# A nanobody against ribosome-binding factor A

The surface this nanobody covered on bacterial ribosome-binding factor A was a mixed one, comprising a short strand, nearby loops and helical faces rich in hydrophobic side chains. The complexes described here were modeled, and every binding outcome is a prediction from those models rather than a measurement.

Target sequence: MLAGKRAGRVGDQILKEVADLLMRKVKDPRVQGVTLSGIDLGNDLKMAKVYYSLIGGPAEIQKAQSGLESAKGFIKREVGRSLGLKYLPEILFKYDPSLAQGDHMEKIFEKIKKDEARAGTRSPDRSGQTDLQEPDDE

Starting nanobody: EVQLVESGGRLVRTGGSLRLSCAASGSTLDISIYGWFRQAPGKEREVVALISGRGSNTWHADFVKGRFTISRDNAKNTVYLQMNSLKPEDTAVYYCAALEIVPKYAYWGQGTQVTVSS

This is the structural model for those sequences.
């Protein structure tokens, strides 16, 4: 198994666990509204950059960052316990502006729509769901 | 999988009010953003308002600011658009949408027609 593929799978598991914890266990009001947008886990599995976004401006971002930092220890312990990891990666929360403004969200929805049209050699239905689970490369 | 069903669209007079509902069902826990979009005849679909799937952060397009309010009832898995001071320009099919970021995926409802008469 290539290290990059293993890091990708482990990263996805970590991201799902962190999202679940933020939804169900972390009660800090400062992280309400935080949406996880991705993860980059190094190939050596030592550093996990967890990207988050939210609708709002700098004040909301500052509160979110502080709340995530306050919850970091709890999150690391729960991720380690839930996934049975022998060594816990360090978790860094990084702000991702992709959801900051409605203009950006409109572009995200538009890109998904355009990708459907370009990949539509199989007659994609305009009413169907877009499946982007397999990012094409890049 | 997530299904979105809009309701509440109808004919109203200029200056009137209307509340749209979007019932979400299925695997909704992974939805990061809900939104209302609209498409008038001959125009591109445009975003009207957005709300986070968790918490209460919202955004409204300038052209509806002060008149429309997006909200969410977590217990009912329902997203609302309260539309006040309606104008003929608001006539459109309104779509509910949901974005799942991990994995990245978008869900769309079939739309509900809102018609504002003078």
């Amino acid at each position: 198994m290539l290290a990059g593929k293993r890091a990708g799978r482990v990263g996805d598991q970590i991201l799902k666990e962190v999202a679940d914890l933020l939804m169900r266990k972390v009660k800090d009001p400062r992280v309400q509204g935080v949406t996880l947008s991705g993860i980059d886990l190094g190939n050596d599995l030592k550093m996990a950059k967890v990207y988050y976004s939210l609708i709002g401006g700098p004040a909301e971002i500052q509160k979110a960052q502080s709340g995530l930092e306050s919850a970091k220890g709890f999150i690391k312990r729960e991720v380690g316990r839930s996934l049975g990891l022998k060594y816990l990666p360090e978790i860094l929360f990084k702000y991702d502006p992709s959801l900051a403004q409605g203009d950006h969200m409109e572009k995200i929805f538009e890109k998904i729509k355009k990708d459907e049209a370009r990949a539509g050699t199989r007659s994609p239905d305009r009413s169907g769901q877009t499946d982007l689970q397999e990012p094409d490369d890049e | 999988e997530v299904q979105l069903v809009e309701s509440g669209g109808r004919l109203v007079r200029t200056g009137g009010s209307l509340r749209l509902s979007c019932a979400a069902s299925g695997s909704t826990l992974d939805i990061s953003i809900y939104g209302w979009f609209r498409q008038a005849p001959g125009k591109e679909r445009e975003v009207v308002a957005l709300i986070s799937g968790r918490g209460s952060n919202t955004w409204h397009a300038d052209f509806v600011k002060g008149r429309f309010t997006i909200s969410r009832d977590n217990a009912k898995n329902t997203v609302y658009l309260q539309m006040n001071s309606l104008k003929p320009e608001d006539t459109a099919v309104y779509y509910c949408a949901a974005l799942e970021i991990v994995p990245k995926y978008a869900y769309w409802g079939q739309g509900t027609q809102v018609t504002v008469s003078s």

Residues are numbered sequentially along each chain, with no antibody scheme. In the starting model, the binder's framework residues Phe37 and Trp108 joined its CDR3 residues Ala97 and Leu99 around target Phe109. Elsewhere in CDR3, Val102 reached target Leu15. CDR1 set Ser32 against Thr35 of the target strand, while CDR2 lay against target Met23, Ile55, Gly102 and Met105.

Each candidate was made from, and compared with, the best design so far, called the reference.

## CDR3, CDR2 and the target helices

A98V, at the base of CDR3, was predicted to disfavor binding. Binder Ala98 had only grazed target Phe109, and with valine the model gave no reliable placement of the nanobody. A branched side chain may have disturbed the footing of the loop, but the contacts did not establish a cause.

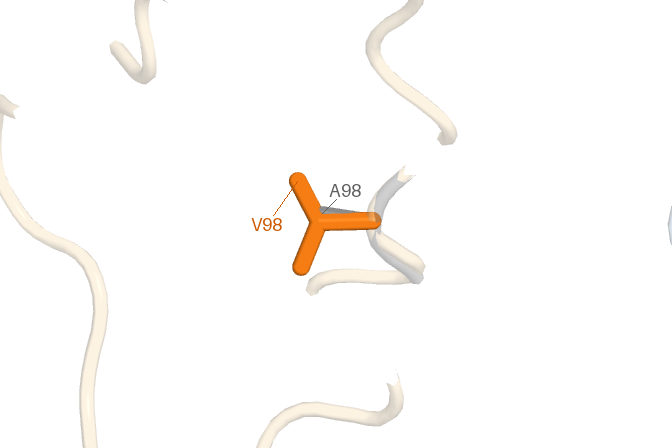
A98V laid onto the earlier pose, with the old side chain gray and the new one orange; target residues, otherwise blue, are too distant to be drawn. These views use one predicted model apiece and draw its polar contacts as dashes; a bond that most other predictions lack is treated as absent in the text.

With R54Q+Y105S, binding was expected to be poorer than for the starting design. In the binder, Arg54 of CDR2 had rested on target Met23, whereas Tyr105 of CDR3 had no lasting partner. The candidate found no well-defined pose, and neither substitution could be blamed separately.

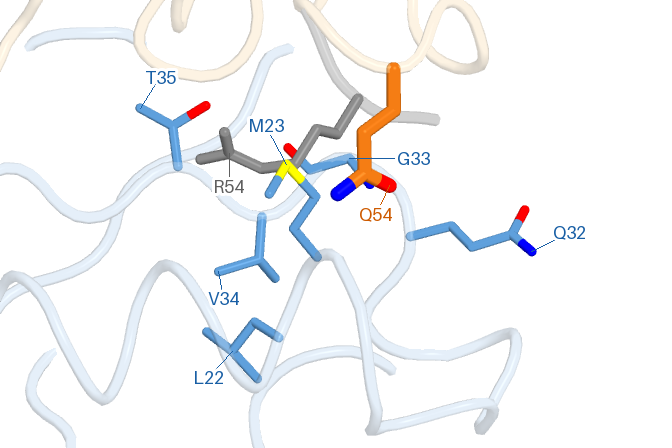
R54Q laid onto the earlier pose, near target Leu22, Met23 and Gln32.

Variant V102Y had higher predicted affinity and became the reference. Binder Val102 had touched only target Leu15, but tyrosine extended along that helix to Lys16 and Ala19. The pose shifted: binder Ser32 gained a hydrogen bond to target Thr35, and binder Ile101 left target Ser37 for Leu22 and Met23. The gain plausibly came from both the broader coverage of the ring and this reseating.

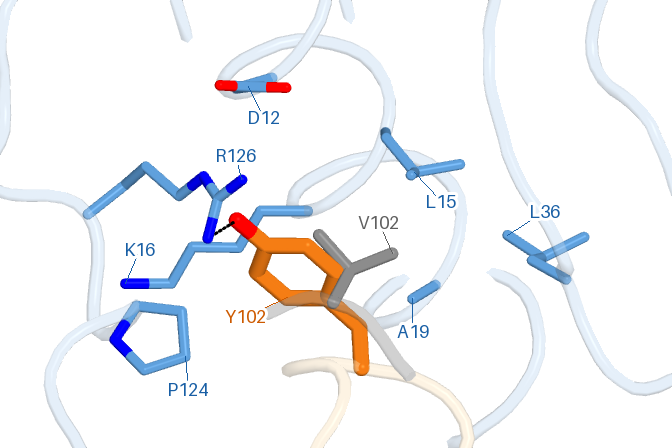
V102Y beside target Leu15, Lys16 and Ala19.

L29F+Y102F+Y105F, applied to this new reference, yielded a looser binder in the prediction. The nanobody took a different pose. Its Phe102 left the target's Leu15 helix, made a backbone hydrogen bond with target Leu36, and lay against target Ser37, Ser98, Leu99, Ile108 and Lys111. Binder residue 105 exchanged target Glu116 for Ile112, and Phe29 in CDR1 merely brushed target Met23. The two lost hydroxyls may have helped orient CDR3, although the three changes could not be separated.

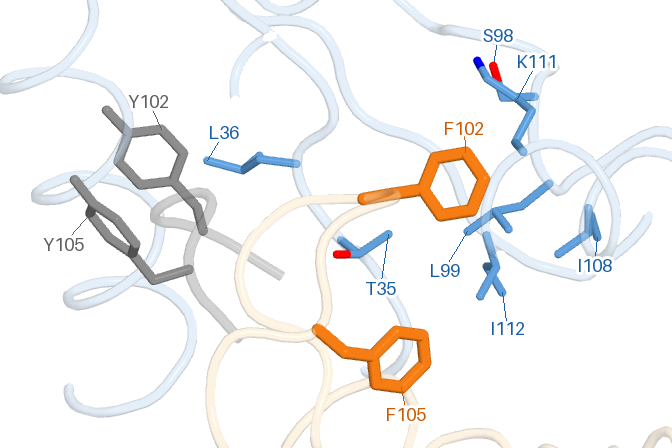
Y102F+Y105F with the old binder laid onto the new pose, near target Leu36, Ile108 and Ile112.

Under Y102P, computed binding was far worse. The tyrosine that had covered target Leu15, Lys16 and Ala19 was gone, and no dependable pose remained. Proline also restricts the backbone, and here it sat directly before binder Pro103, so the pair may have forced an unsuitable turn on the loop.

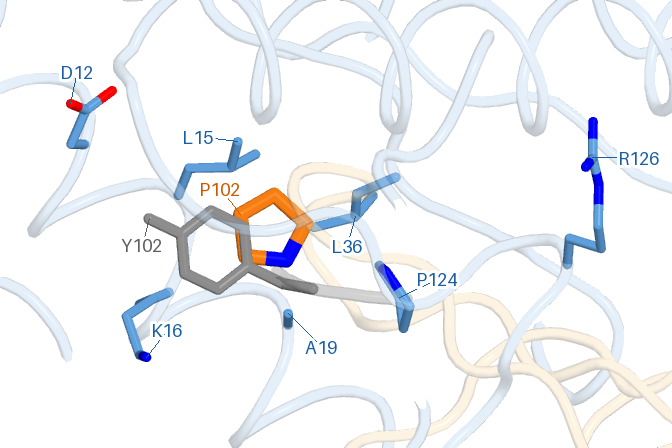
Y102P with target Leu15, Lys16, Ala19 and Leu36.

A106Y likely disfavored complex formation. Ala106, late in CDR3, had sat against target Ile112, and tyrosine reached target Phe109, Lys113 and Glu116 as well. The pose moved, however, suggesting that the ring won these contacts by displacing a helix that had fitted better against a methyl group.

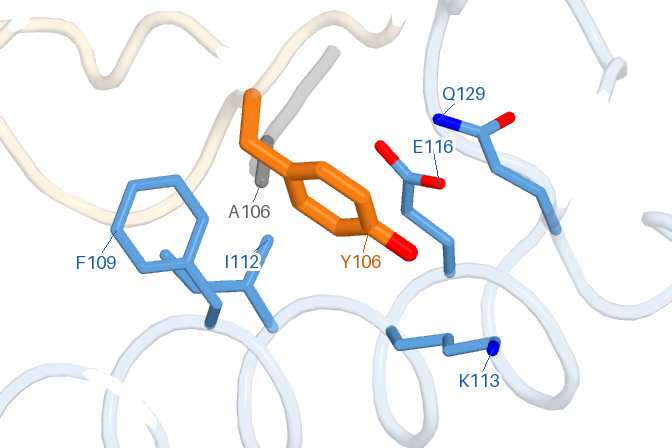
A106Y against target Phe109, Ile112, Lys113 and Glu116.

E100Y, within CDR3, disfavored binding in the model. Binder Glu100 had no consistent partner, while tyrosine reached target Ala19 and Met23. The resulting shift brought other contacts, including a backbone hydrogen bond from binder Leu99 to target Thr35. It also broke the hydrogen bond between binder Ser32 and that threonine and took binder Ile33 off target Met105, apparently a poor exchange.

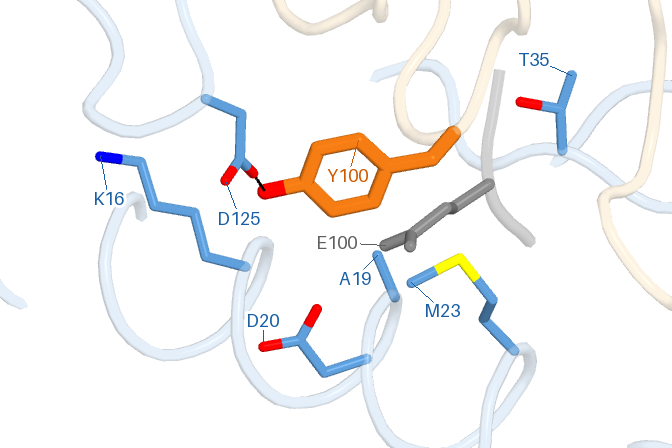
E100Y with the old binder laid onto the new pose, near target Ala19, Met23 and Thr35.

With L50V+L99W in place, binding was expected to be poorer. Leu50 in CDR2 had contacted target Ile55 and Met105, and binder Leu99 had fitted against target Ile108 and Phe109. The candidate could not be placed reliably. Valine may have left a gap, or tryptophan may have crowded the helix, or both.

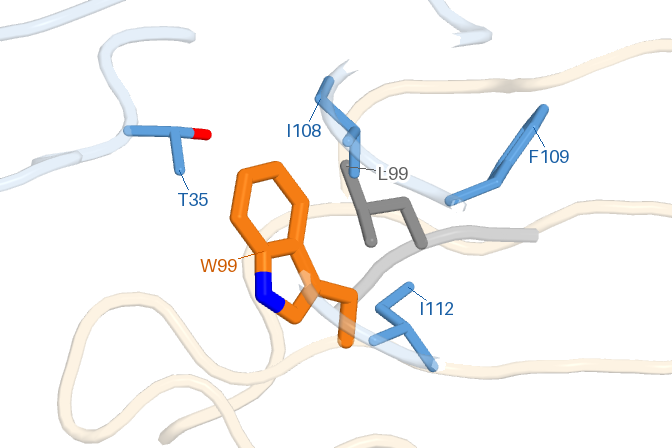
L99W near target Thr35, Ile108, Phe109 and Ile112.

Variant Y102W had a predicted affinity similar to that of the reference, so tyrosine stayed. The indole kept target Leu15 but traded Lys16 and Ala19 for Leu36, and binder Pro103 picked up target Ile108. This hydrophobic patch seemed to accept either large ring.

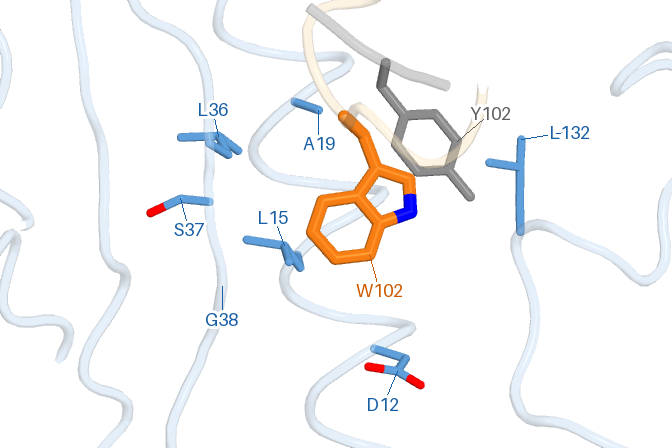
Y102W beside target Leu15, Ala19 and Leu36.

R54V+Y105M yielded a much looser binder in the computation. In the reference, binder Arg54 lay against target Gln32 and binder Tyr105 against target Glu116. With both replaced, no credible pose emerged. Nonpolar side chains may have suited these polar neighbors badly, though the share of each was unknown.

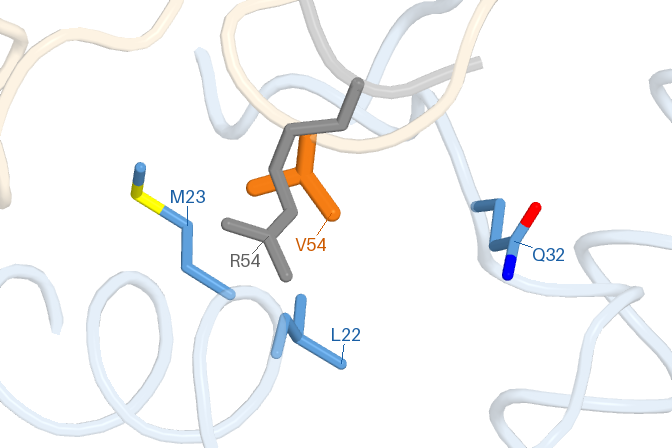
R54V near target Leu22, Met23 and Gln32.

## The target strand around Thr35

Under S32F, predicted binding was far worse. Binder Ser32 had nestled against target Thr35 and hydrogen-bonded to it. Phenylalanine cannot make that bond and needs much more room, which probably explains why the nanobody no longer settled into a clear pose.

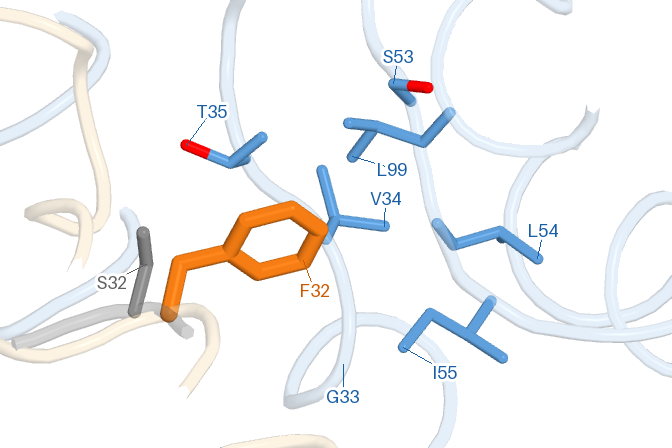
S32F among target Gly33, Val34, Thr35 and Ile55.

G55A+P103I was predicted to favor complex formation, and both substitutions joined V102Y in the reference. Binder Pro103 had made no sustained contact. Isoleucine lay against target Thr35, Leu36, Ser37 and Ile108 and formed a main-chain hydrogen bond with Leu36. Replacing proline frees the backbone and restores an amide hydrogen, both useful for pairing with a strand. Binder Ala55 only skimmed target Gln32 and Gly33, where glycine had made no regular contact. The contacts pointed toward Ile103, but neither change was tested alone.

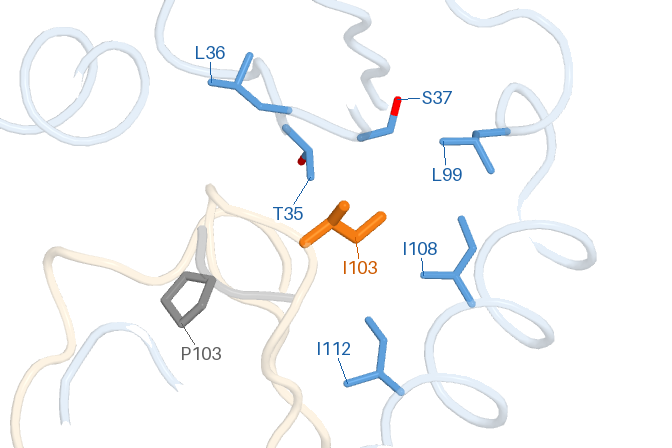
P103I with the old binder laid onto the new pose, along target Thr35, Leu36, Ser37 and Ile108.

S32Y, in CDR1, strongly disfavored modeled binding. The ring lay on target Val34 and Thr35, but its hydroxyl did not replace the serine's hydrogen bond. Binder Ile101 also lost target Leu22, and binder Ile103 lost target Thr35. Taken with S32F, this suggested that the site needed a hydroxyl on a short side chain.

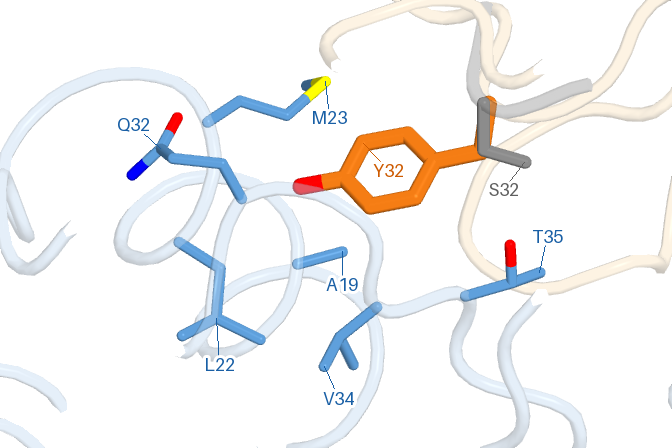
S32Y near target Leu22, Val34 and Thr35.

## Around target Leu15, Met23 and Gln32

With L29S+D30S+Y102P, binding was expected to be better, and all three substitutions were carried forward. Binder residue 29 still only grazed target Met23. Binder residue 30 gave up a salt bridge with target Arg24 and settled against Met23. Binder Pro102 contacted target Leu15, Ala19 and Leu36, giving up the tyrosine's contact with Lys16. Next to it, Ile101 gained packing with target Thr35 and Leu36, while losing target Leu22 and a backbone hydrogen bond to Leu36.

Y102P alone had fared very badly, so context evidently mattered. Its neighbor was now Ile103 rather than a second proline, which may have let the ring fit between helix and strand. The CDR1 serines could also have supplied the gain.

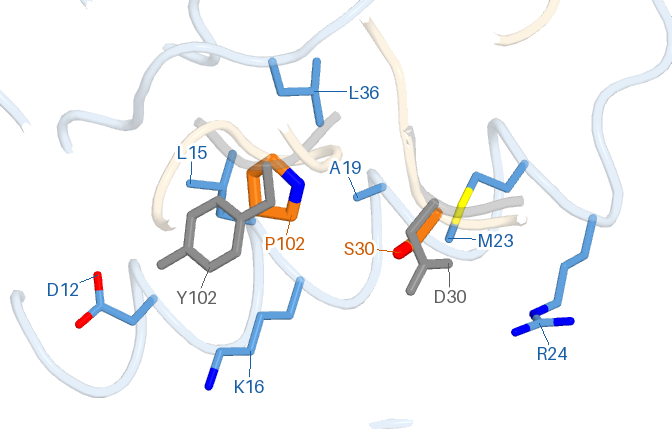
Y102P+D30S with target Leu15, Ala19, Met23, Arg24 and Leu36.

Variant R54K+Y105A showed similar computed affinity and was not adopted. Binder Arg54 had hydrogen-bonded to the backbone of target Gln32. Lysine bonded to Gln32 and to the backbone of target Met23, resting against both. Binder residue 105 was marginal either way, skimming target Ile112 and, as alanine, Glu116. Binder Leu99 lost target Met105, and binder Pro102 lost target Ala19. In this setting the ring at 105 seemed dispensable, and lysine a fair stand-in for arginine.

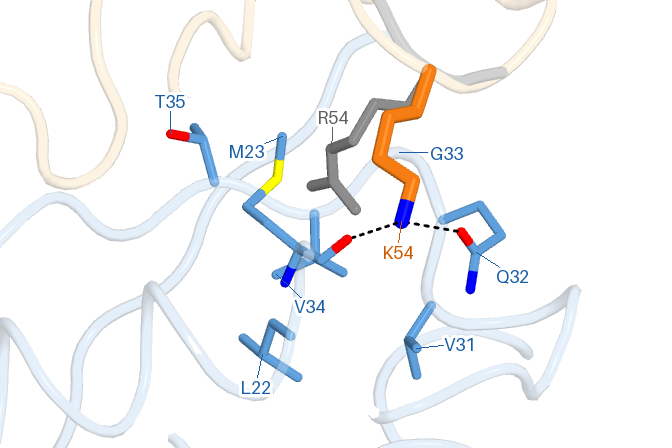
R54K beside target Met23, Gln32 and Gly33.

I51V+S52L+R54L, applied to CDR2, yielded a far looser binder in the prediction. Binder Ile51 and Ser52 had lightly touched target Ile55, the serine also brushing target Gly33. Leucine at binder position 54 could not reproduce arginine's hydrogen bond to target Gln32, and no reliable pose was found. That loss or added bulk at 52 could have been responsible.

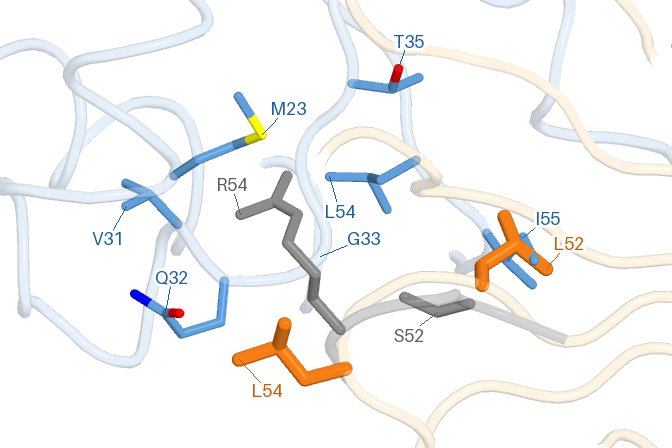
R54L+S52L laid onto the earlier pose, near target Gln32, Gly33 and Ile55.

## The interface as a whole

The best design carried L29S+D30S+G55A+V102P+P103I. It had a confidently modeled interface and was predicted to bind far better than the starting nanobody.

Final sequence: EVQLVESGGRLVRTGGSLRLSCAASGSTSSISIYGWFRQAPGKEREVVALISGRASNTWHADFVKGRFTISRDNAKNTVYLQMNSLKPEDTAVYYCAALEIPIKYAYWGQGTQVTVSS

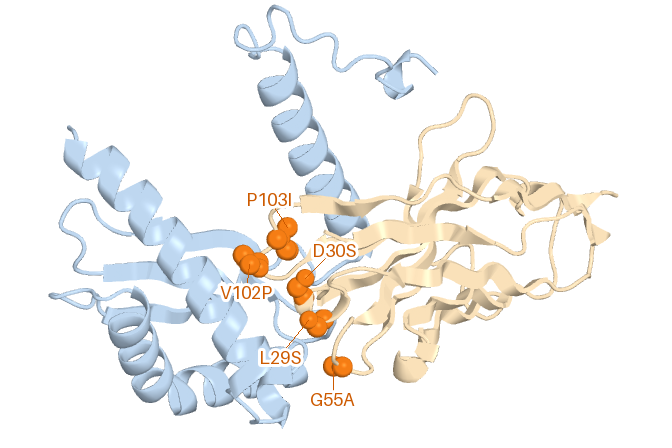
The final complex, with the target pale blue, the binder pale orange and side chains that differ from the start as orange spheres.

The predictions favored a hydrophobic cradle for target Phe109, formed by binder Phe37, Ala97, Leu99, Ala106 and Trp108. They also favored compact nonpolar residues at binder positions 101 to 103, spanning the target's Leu15 helix and its strand, with the backbone at 103 free to pair with target Leu36. At binder position 102, tyrosine or tryptophan served beside Pro103, while proline succeeded only in a background that included Ile103 and the new CDR1 serines. The preferred polar contacts came from a small serine at binder position 32, bonded to target Thr35, and probably from a long hydrogen-bond donor, arginine or lysine, at 54, although that position was never varied alone.

The predictions argued against aromatic rings at binder position 32, consecutive prolines at 102 and 103, tyrosine at 100 or 106 and, less certainly, extra bulk at 99. Added contact area was not enough on its own, and it seemed to pay only when the fit along the target strand and around target Phe109 was preserved.